Biochemist: This site mixes exposed charges, both basic and acidic, with a hydrophobic patch around a tryptophan. How does an antibody Fv satisfy the polar groups while covering the nonpolar ones? The target is UPF0235 protein DGT21_01215, from the Terrabacteria group.

The target sequence is: MAAIRLPLRVTPKASRDEIIGWRNERLAVKVTAPPVEGAANEAVIKLLSKTLKLRASDLSIVSGHNSRDKVIAIDGCDMGQLREKLARALES

The starting Fv is: VH: QVQLQQSGAELSKPGASVKMSCKASGYTSSDDEIHWIKQRPGQGLEWIGYIDMDEGETEYNQNFKDKATLTADKSSSTAYMELSSLTSEDSAVYYCARTLDRIRYWGQGTTLTVSS VL: DIQLTQSPSSLAVSAGDNVTMSCKSSQSLLHSQIEINLLAWYQQKPGQSPKLLIYWADNRDSGVPDRFTGSGSGTDFTLTISRVQVEDLAIYYCHQSFSGTTFGGGTKLEIK

Backbone model:
């Protein structure tokens, strides 16, 4: 089963970690971590793992390591499961 | 609970400028995206643009680039929109809103009347 | 720019009727990577701010009655209201957040 590619727009140094929603074909997310030395990248993985109830080992950055525009590969769930996890995460 | 409280109704003359506000409360809102939406009487909804409360990044609908200026004060969790060179076409209700793809939190609207 | 065309522009029905309204997009709103349609439906009652009904084409927002159903994919979307109630008097707007953002022109629902 091919890994799902989730495009993100990341805002570092935010007040809190949060998945915001979709804008311009990217899932906007905020992390408190600064934009240095992979700290934001680690925070993004942690946020997605916690919020979507996915193992961190099933998530990897496959594009945009040094960019706010990132693509995350997701293993361990199918498209329907991911859609449900996102809908639940965005209910608040 | 999240609330978006907008400033009160405005009565302005053609050629003037007006600045209205949108204060987020009931939630740590200093990092919200605040979107602004125009609705003329009896007409539909037009997106004006947004501002990122954390970094002040903005994006504008091209139709409003020379009309609207979006700013924010992160310390007070308040976004502002200034409309310049007012005409009767600017008479409308202006909404602020959080998050674009599913807008659950709308301000109550600010009514602007531009009359001579 | 993505254009949204809503039809009909208005309709009047009796309480208890089922109604269907359409939103057509000038280009696909289906996100190819995660296969969601970035289209939402809003209800605006007289004198009120808009209220979210449906997001991602067919996901009902919390607290929205199940008589409101969104369907469709790609360029063609439908909002169906079963057993219309008097309080459903409103203008209904579709909205896309795929690229930029646009609203449809609205469908006005009146109850006879």
């Amino acid at each position: 089963m091919a890994a799902i590619r989730l495009p993100l727009r990341v805002t570092p140094k935010a007040s809190r970690d949060e998945i915001i929603g979709w804008r311009n074909e990217r899932l906007a997310v905020k992390v408190t971590a600064p934009p240095v030395e992979g700290a934001a990248n680690e925070a993004v993985i942690k946020l997605l793992s916690k919020t979507l109830k996915l193992r961190a080992s099933d998530l990897s950055i496959v594009s945009g390591h040094n960019s706010r525009d990132k693509v995350i590969a997701i293993d361990g769930c199918d498209m329907g499961q991911l859609r449900e996890k996102l809908a639940r995460a965005l209910e608040s | 609970q999240v609330q978006l409280q907008q400033s009160g109704a405005e009565l302005s003359k053609p050629g003037a400028s007006v600045k209205m506000s949108c204060k987020a409360s009931g939630y740590t809102s200093s990092d919200d995206e605040i979107h602004w939406i125009k609705q003329r009487p009896g007409q539909g909804l037009e997106w004006i643009g947004y501002i990122d409360m954390d970094e002040g990044e903005t994006e504008y609908n091209q139709n409003f680039k020379d009309k609207a200026t979006l700013t924010a004060d992160k310390s007070s969790s308040t976004a502002y929109m200034e409309l310049s060179s007012l005409t009767s076409e600017d008479s409308a209700v202006y909404y602020c809103a959080r998050t674009l793809d599913r807008i659950r939190y709308w301000g109550q609207g600010t009514t602007l009347t531009v009359s001579s | 720019d993505i254009q949204l065309t809503q039809s009909p522009s208005s309709l009047a029905v009796s309480a208890g009727d089922n109604v269907t309204m359409s939103c057509k997009s000038s280009q696909s709103l289906l996100h190819s990577q995660i296969e969601i349609n970035l289209l939402a439906w809003y209800q605006q009652k007289p004198g009120q701010s808009p209220k979210l009904l449906i997001y991602w084409a067919d996901n009902r927002d919390s607290g929205v009655p199940d008589r409101f159903t969104g369907s469709g994919s790609g360029t063609d979307f439908t909002l169906t209201i079963s057993r219309v109630q008097v309080e459903d008097l409103a203008i209904y707007y579709c909205h896309q957040s795929f690229s930029g953002t646009t609203f449809g022109g609205g469908t006005k629902l009146e109850i006879k």

Structural biologist: The structures here are modeled, so every effect on binding is a prediction, not a measurement. Binder residues carry HC or LC for the heavy or light chain, and all others are the target's. Numbering runs sequentially along each chain.

Biochemist: What happens with HC D31N and LC H31Q?

Structural biologist: The variant ranks better and becomes the template. HC N31 gives up a salt bridge to R16 but no longer puts a negative charge near E18, and it hydrogen-bonds to the S15 and R16 backbones. LC Q31 loses P7 while keeping the contacts with W22 and E25. Relief of repulsion may help, though neither replacement is isolated.

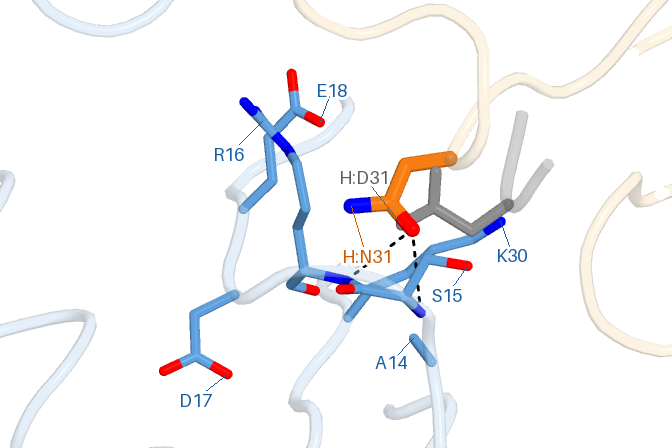
HC D31N, with the old side chain gray and the new one orange, near target S15, R16, E18 and K30 in blue. These views use one predicted model apiece and draw its polar contacts as dashes; the text counts only contacts that most of the models share.

Biochemist: And HC D52Y, HC Y105D and LC I34F?

Structural biologist: That ranks far worse, so the template stays. HC Y52 rests against K30 but cannot keep the aspartate's salt bridge, and HC N31 loses K30 too. LC F34 keeps W22 and reaches I4, L6, M79, L82 and L86, while HC D105 loses only a marginal contact with S92. Disruption around K30 may outweigh the added hydrophobic contact, or the ring may crowd its patch.

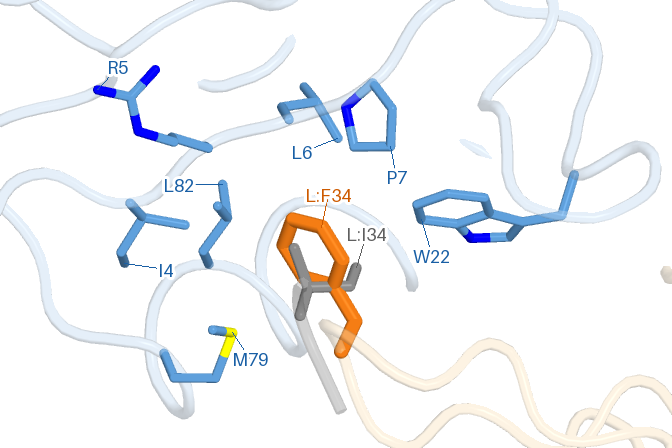
LC I34F among target I4, L6, W22, M79 and L82.

Biochemist: What about HC Y27F, LC Q33G and LC G100Y?

Structural biologist: They are predicted to weaken binding and are dropped. LC Q33 lies against R5 and P7, and glycine has no side chain to fill that space, a plausible cost. HC 27 has no stable contact either way, and LC Y100 keeps the backbone hydrogen bond to N24.

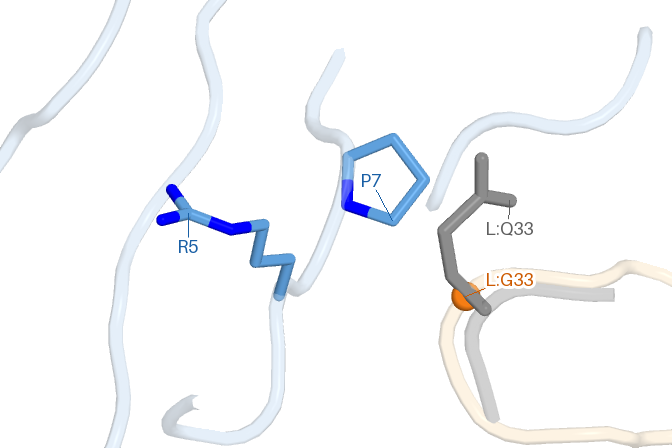
LC Q33G beside target R5 and P7.

Biochemist: How do HC R102K, LC Q33E and LC I36F fare?

Structural biologist: They come out behind in the prediction. HC R102 hydrogen-bonds to the I20 backbone and leans on L90, whereas lysine only grazes A87 and L90. Neighboring HC D101 also loses its bond to the W22 backbone. Both LC replacements keep their partners, so I suspect the missing guanidinium group, which suits backbone carbonyls well.

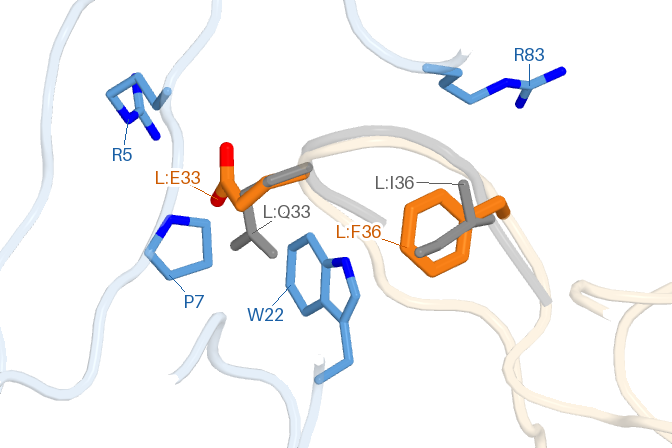
LC Q33E and LC I36F with target R5, P7, W22 and R83.

Biochemist: What do HC D54E and HC Y105Q do?

Structural biologist: The variant ranks about the same, and a tie leaves the template in place. The longer HC E54 keeps A14 but loses the K30 salt bridge and the hydrogen bonds to S15. HC Q105 loses a faint touch on S92. The contacts don't explain why those losses cost so little.

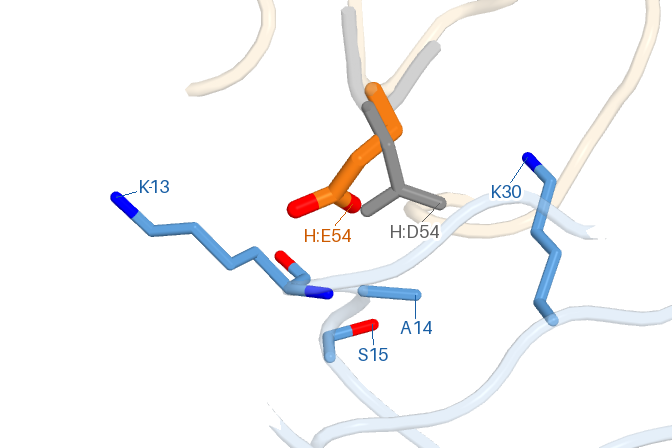
HC D54E near target A14, S15 and K30.

Biochemist: And HC T28S with LC E35Q?

Structural biologist: The pair is predicted to be harmless, with no gain. HC S28 loses the threonine's contact with E18 but stays against R16 and adds a hydrogen bond to it. LC Q35 meets M79 as the glutamate does, suggesting that this contact needs no charge.

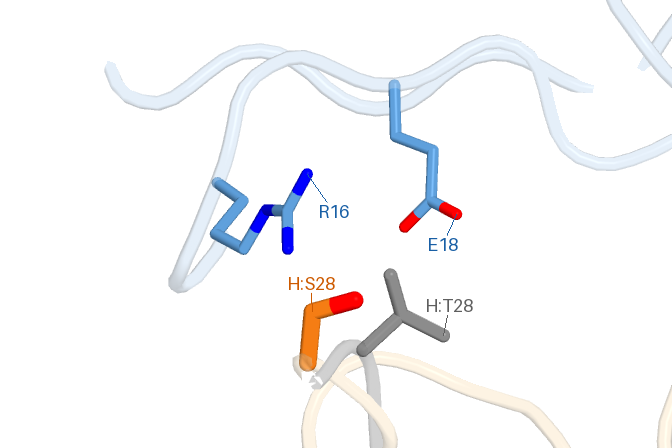
HC T28S beside target R16 and E18.

Biochemist: What about HC N31R and LC Y55H?

Structural biologist: Predicted binding is about unchanged. HC R31 leaves S15, R16 and K30 to form a salt bridge with E18 and reach I20 and the S92 backbone. HC R102 and HC R104 each lose a backbone hydrogen bond, so gains and losses may cancel. LC 55, in the framework, stays peripheral.

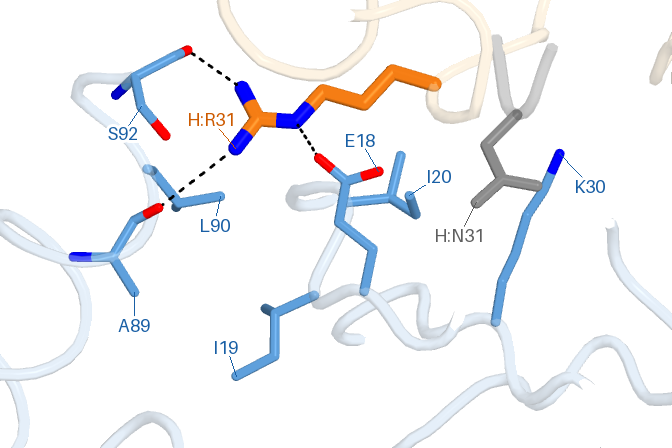
HC N31R with target E18, I20, K30 and S92.

Biochemist: Suppose the replacements are HC N31G, HC T99L and LC S99V.

Structural biologist: That variant ranks level with the template. HC G31 loses the asparagine's packing but still hydrogen-bonds to S15 and K30 through its backbone, which may make the side chain dispensable. HC 99 and LC 99 have little contact before or after.

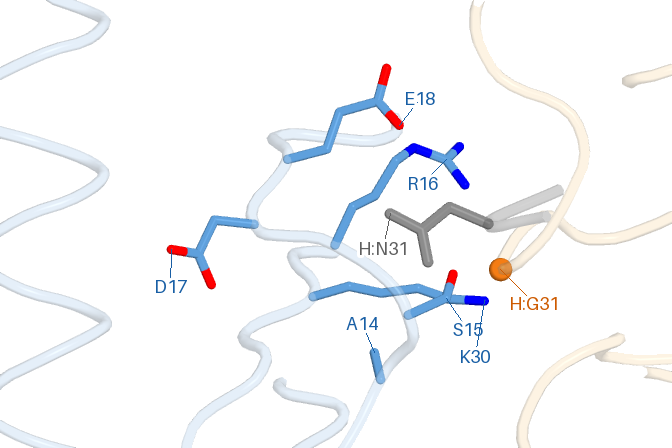
HC N31G near target S15, R16 and K30.

Biochemist: How about HC Y50N, LC S97G and LC F98Y?

Structural biologist: The prediction hardly moves. The smaller HC N50 largely lets go of R23, while LC Y98 keeps its contacts with E25 and adds a hydrogen bond there, perhaps compensating. LC 97 remains at the fringe.

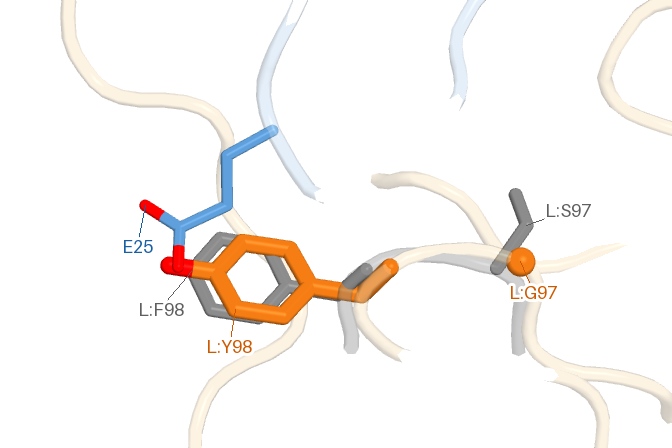
LC F98Y and LC S97G beside target E25.

Biochemist: What happens with HC E33Y, HC E57D and LC I34L?

Structural biologist: This variant is predicted to bind more tightly and becomes the template. HC Y33 gives up the R23 salt bridge but lies against K30 as well as I20 and R23. LC L34 keeps W22 and its backbone bond to R83, and adds L6 and L82. HC D57 loses only a glancing contact with R9. Better nonpolar packing is a reasonable inference, since a ring can cover the aliphatic stems of basic residues and leucine branches farther out than isoleucine, but the credit can't be divided.

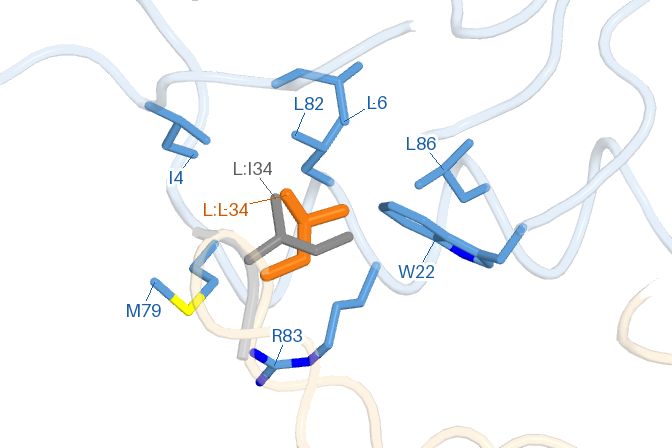
LC I34L among target L6, W22, L82 and R83.

Biochemist: On that template, what do HC N31R and LC I36E do?

Structural biologist: Together they are predicted to be harmful. HC R31 loses the asparagine's hydrogen bonds and this time forms no salt bridge with E18. LC E36 gains a salt bridge to R83 but gives up the isoleucine's contact with W22. Since arginine at HC 31 is tolerated in the earlier variant, uncovering W22 is a likely cost, though either replacement could contribute.

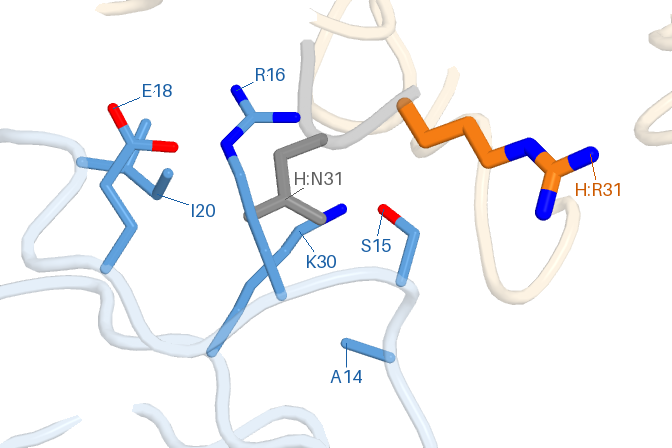
HC N31R near target S15, R16, E18 and K30.

Biochemist: And HC S30D, HC D57R and LC L38E?

Structural biologist: The variant ranks worse. HC D30 trades a hydrogen bond to S15 for a salt bridge to R16. HC 57, previously out of contact, now brings a positive charge close to R9. LC E38 stays against W22 and gains a bond to the E25 backbone, but sets a carboxylate where leucine offers a nonpolar surface. Repulsion and the cost of stripping water from that charge are both plausible causes.

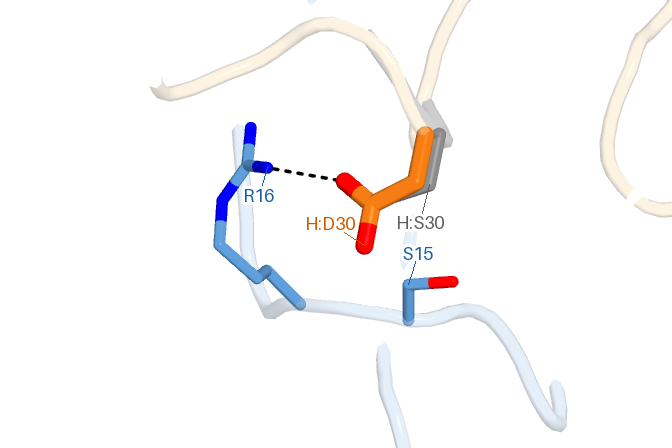
HC S30D beside target S15 and R16.

Biochemist: What about HC S30Q, HC N31E and HC D101E?

Structural biologist: That variant is predicted to bind more weakly. HC Q30 bonds to E18 instead of S15, and HC E31 merely brushes R16, losing the network with S15, E18 and K30. HC E101 keeps the aspartate's contacts with G21 and W22. HC Y33 and HC Y50 also lose interactions with R23, so the cost may come from a wider shift of the HC loops.

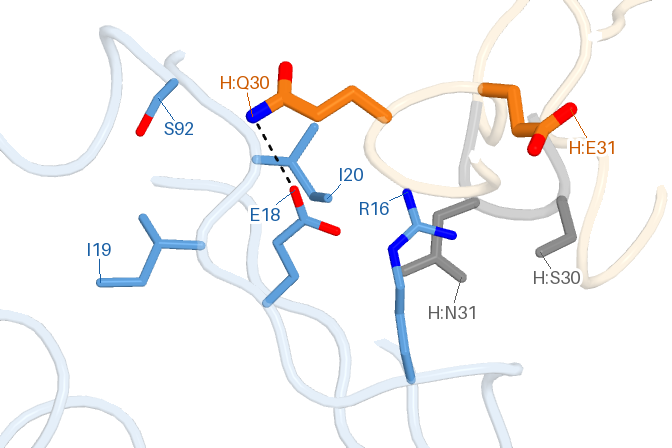
HC N31E and HC S30Q near target R16, E18 and I20, with the old binder laid onto the new pose.

Biochemist: How do HC N31D and LC S99K compare?

Structural biologist: They come out about even with the template. HC D31 loses the asparagine's hydrogen bonds and simply rests against S15, while LC 99 still only skims N24. This restores the starting residue at HC 31 with no evident penalty, which cautions against crediting the earlier gain to HC D31N alone.

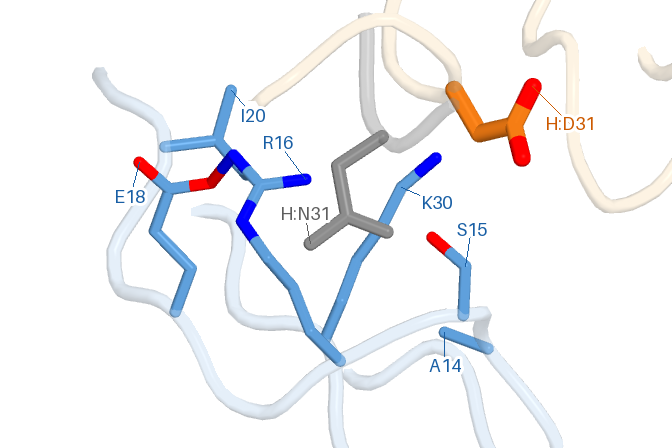
HC N31D with target S15, R16, E18 and K30.

Biochemist: And HC E55D with LC S99Y?

Structural biologist: They are predicted to be neutral. The shorter HC D55 loses its packing against T11 but keeps the R68 salt bridge, so charge may matter more than length there. HC D57 also picks up salt bridges to R9 and R23. LC Y99, like the serine, scarcely reaches N24.

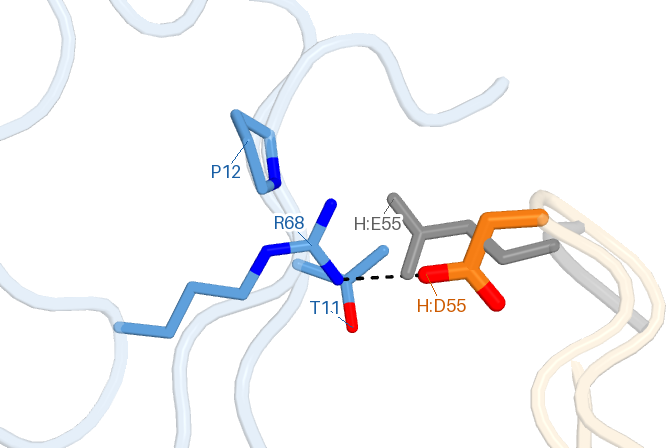
HC E55D near target T11, P12 and R68.

Biochemist: What do HC D101E, LC L38G and LC F98W do?

Structural biologist: They are predicted to weaken binding, and the template stands. LC G38 loses the leucine's contact with W22. LC W98 reaches W22 as well as E25, and HC E101 keeps its partners, but HC R102 loses its bond to the I20 backbone and LC Q31 its bond to the E25 backbone. A gap beside W22 is a likely cost. Still, both variants containing HC D101E rank worse, so that replacement isn't cleared.

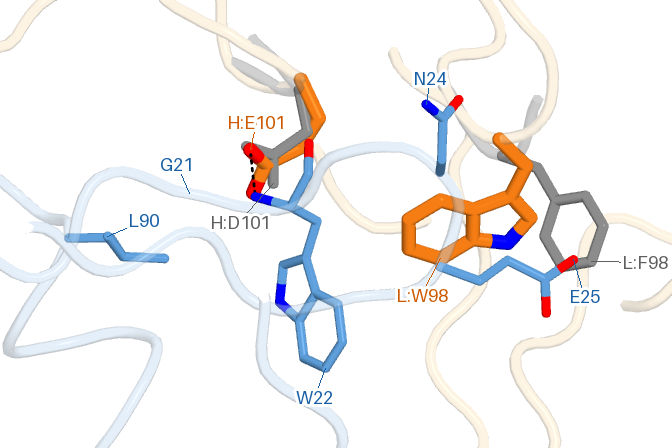
HC D101E and LC F98W with target G21, W22, N24 and E25.

Biochemist: Which design is best overall?

Structural biologist: The template carrying HC D31N, HC E33Y, HC E57D, LC H31Q and LC I34L. It ranks far better than the start, and its interface is predicted with confidence.

Its sequence is: VH: QVQLQQSGAELSKPGASVKMSCKASGYTSSNDYIHWIKQRPGQGLEWIGYIDMDEGDTEYNQNFKDKATLTADKSSSTAYMELSSLTSEDSAVYYCARTLDRIRYWGQGTTLTVSS VL: DIQLTQSPSSLAVSAGDNVTMSCKSSQSLLQSQLEINLLAWYQQKPGQSPKLLIYWADNRDSGVPDRFTGSGSGTDFTLTISRVQVEDLAIYYCHQSFSGTTFGGGTKLEIK

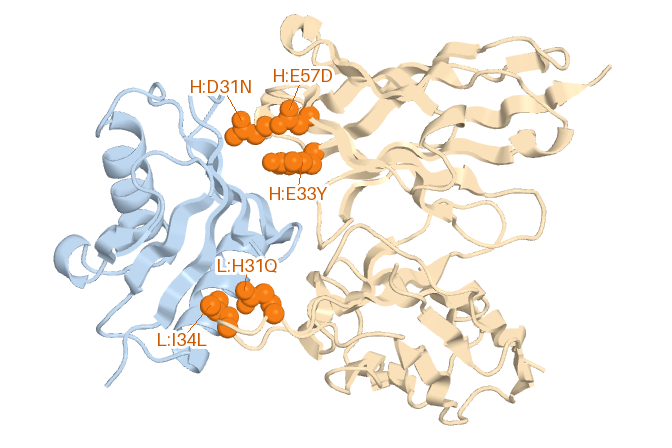
The whole final complex, with the target pale blue, the binder pale orange and the side chains that differ from the start as orange spheres.

Biochemist: So what does this target want from a binder?

Structural biologist: The replacements come in groups, so preferences at single positions are inferences. The predictions favor nonpolar cover around W22 and the neighboring helix: leucine at LC 34, aliphatic side chains at LC 36 and LC 38, and the unvaried LC W56. They also favor the design with tyrosine at HC 33, across I20, R23 and K30.

Around that core, the favored design pairs acids at HC 52 and HC 54 with K30, and one at HC 55 with R68. HC D101, HC R102, HC R104 and LC Q31 hydrogen-bond to the target's backbone, and LC Q33 covers R5 and P7. Asparagine suits HC 31, though that position tolerates several residues, as does LC 99.

The predictions argue against acids at LC 36 or LC 38, glycine at LC 33 or LC 38, lysine at HC 102, a positive charge facing R9, and especially the variant combining aromatic rings at HC 52 and LC 34. LC I36F and HC D101E also appear only in variants that rank worse. An added salt bridge or a broader contact is no guarantee of tighter predicted binding when packing or charge pairing suffers elsewhere.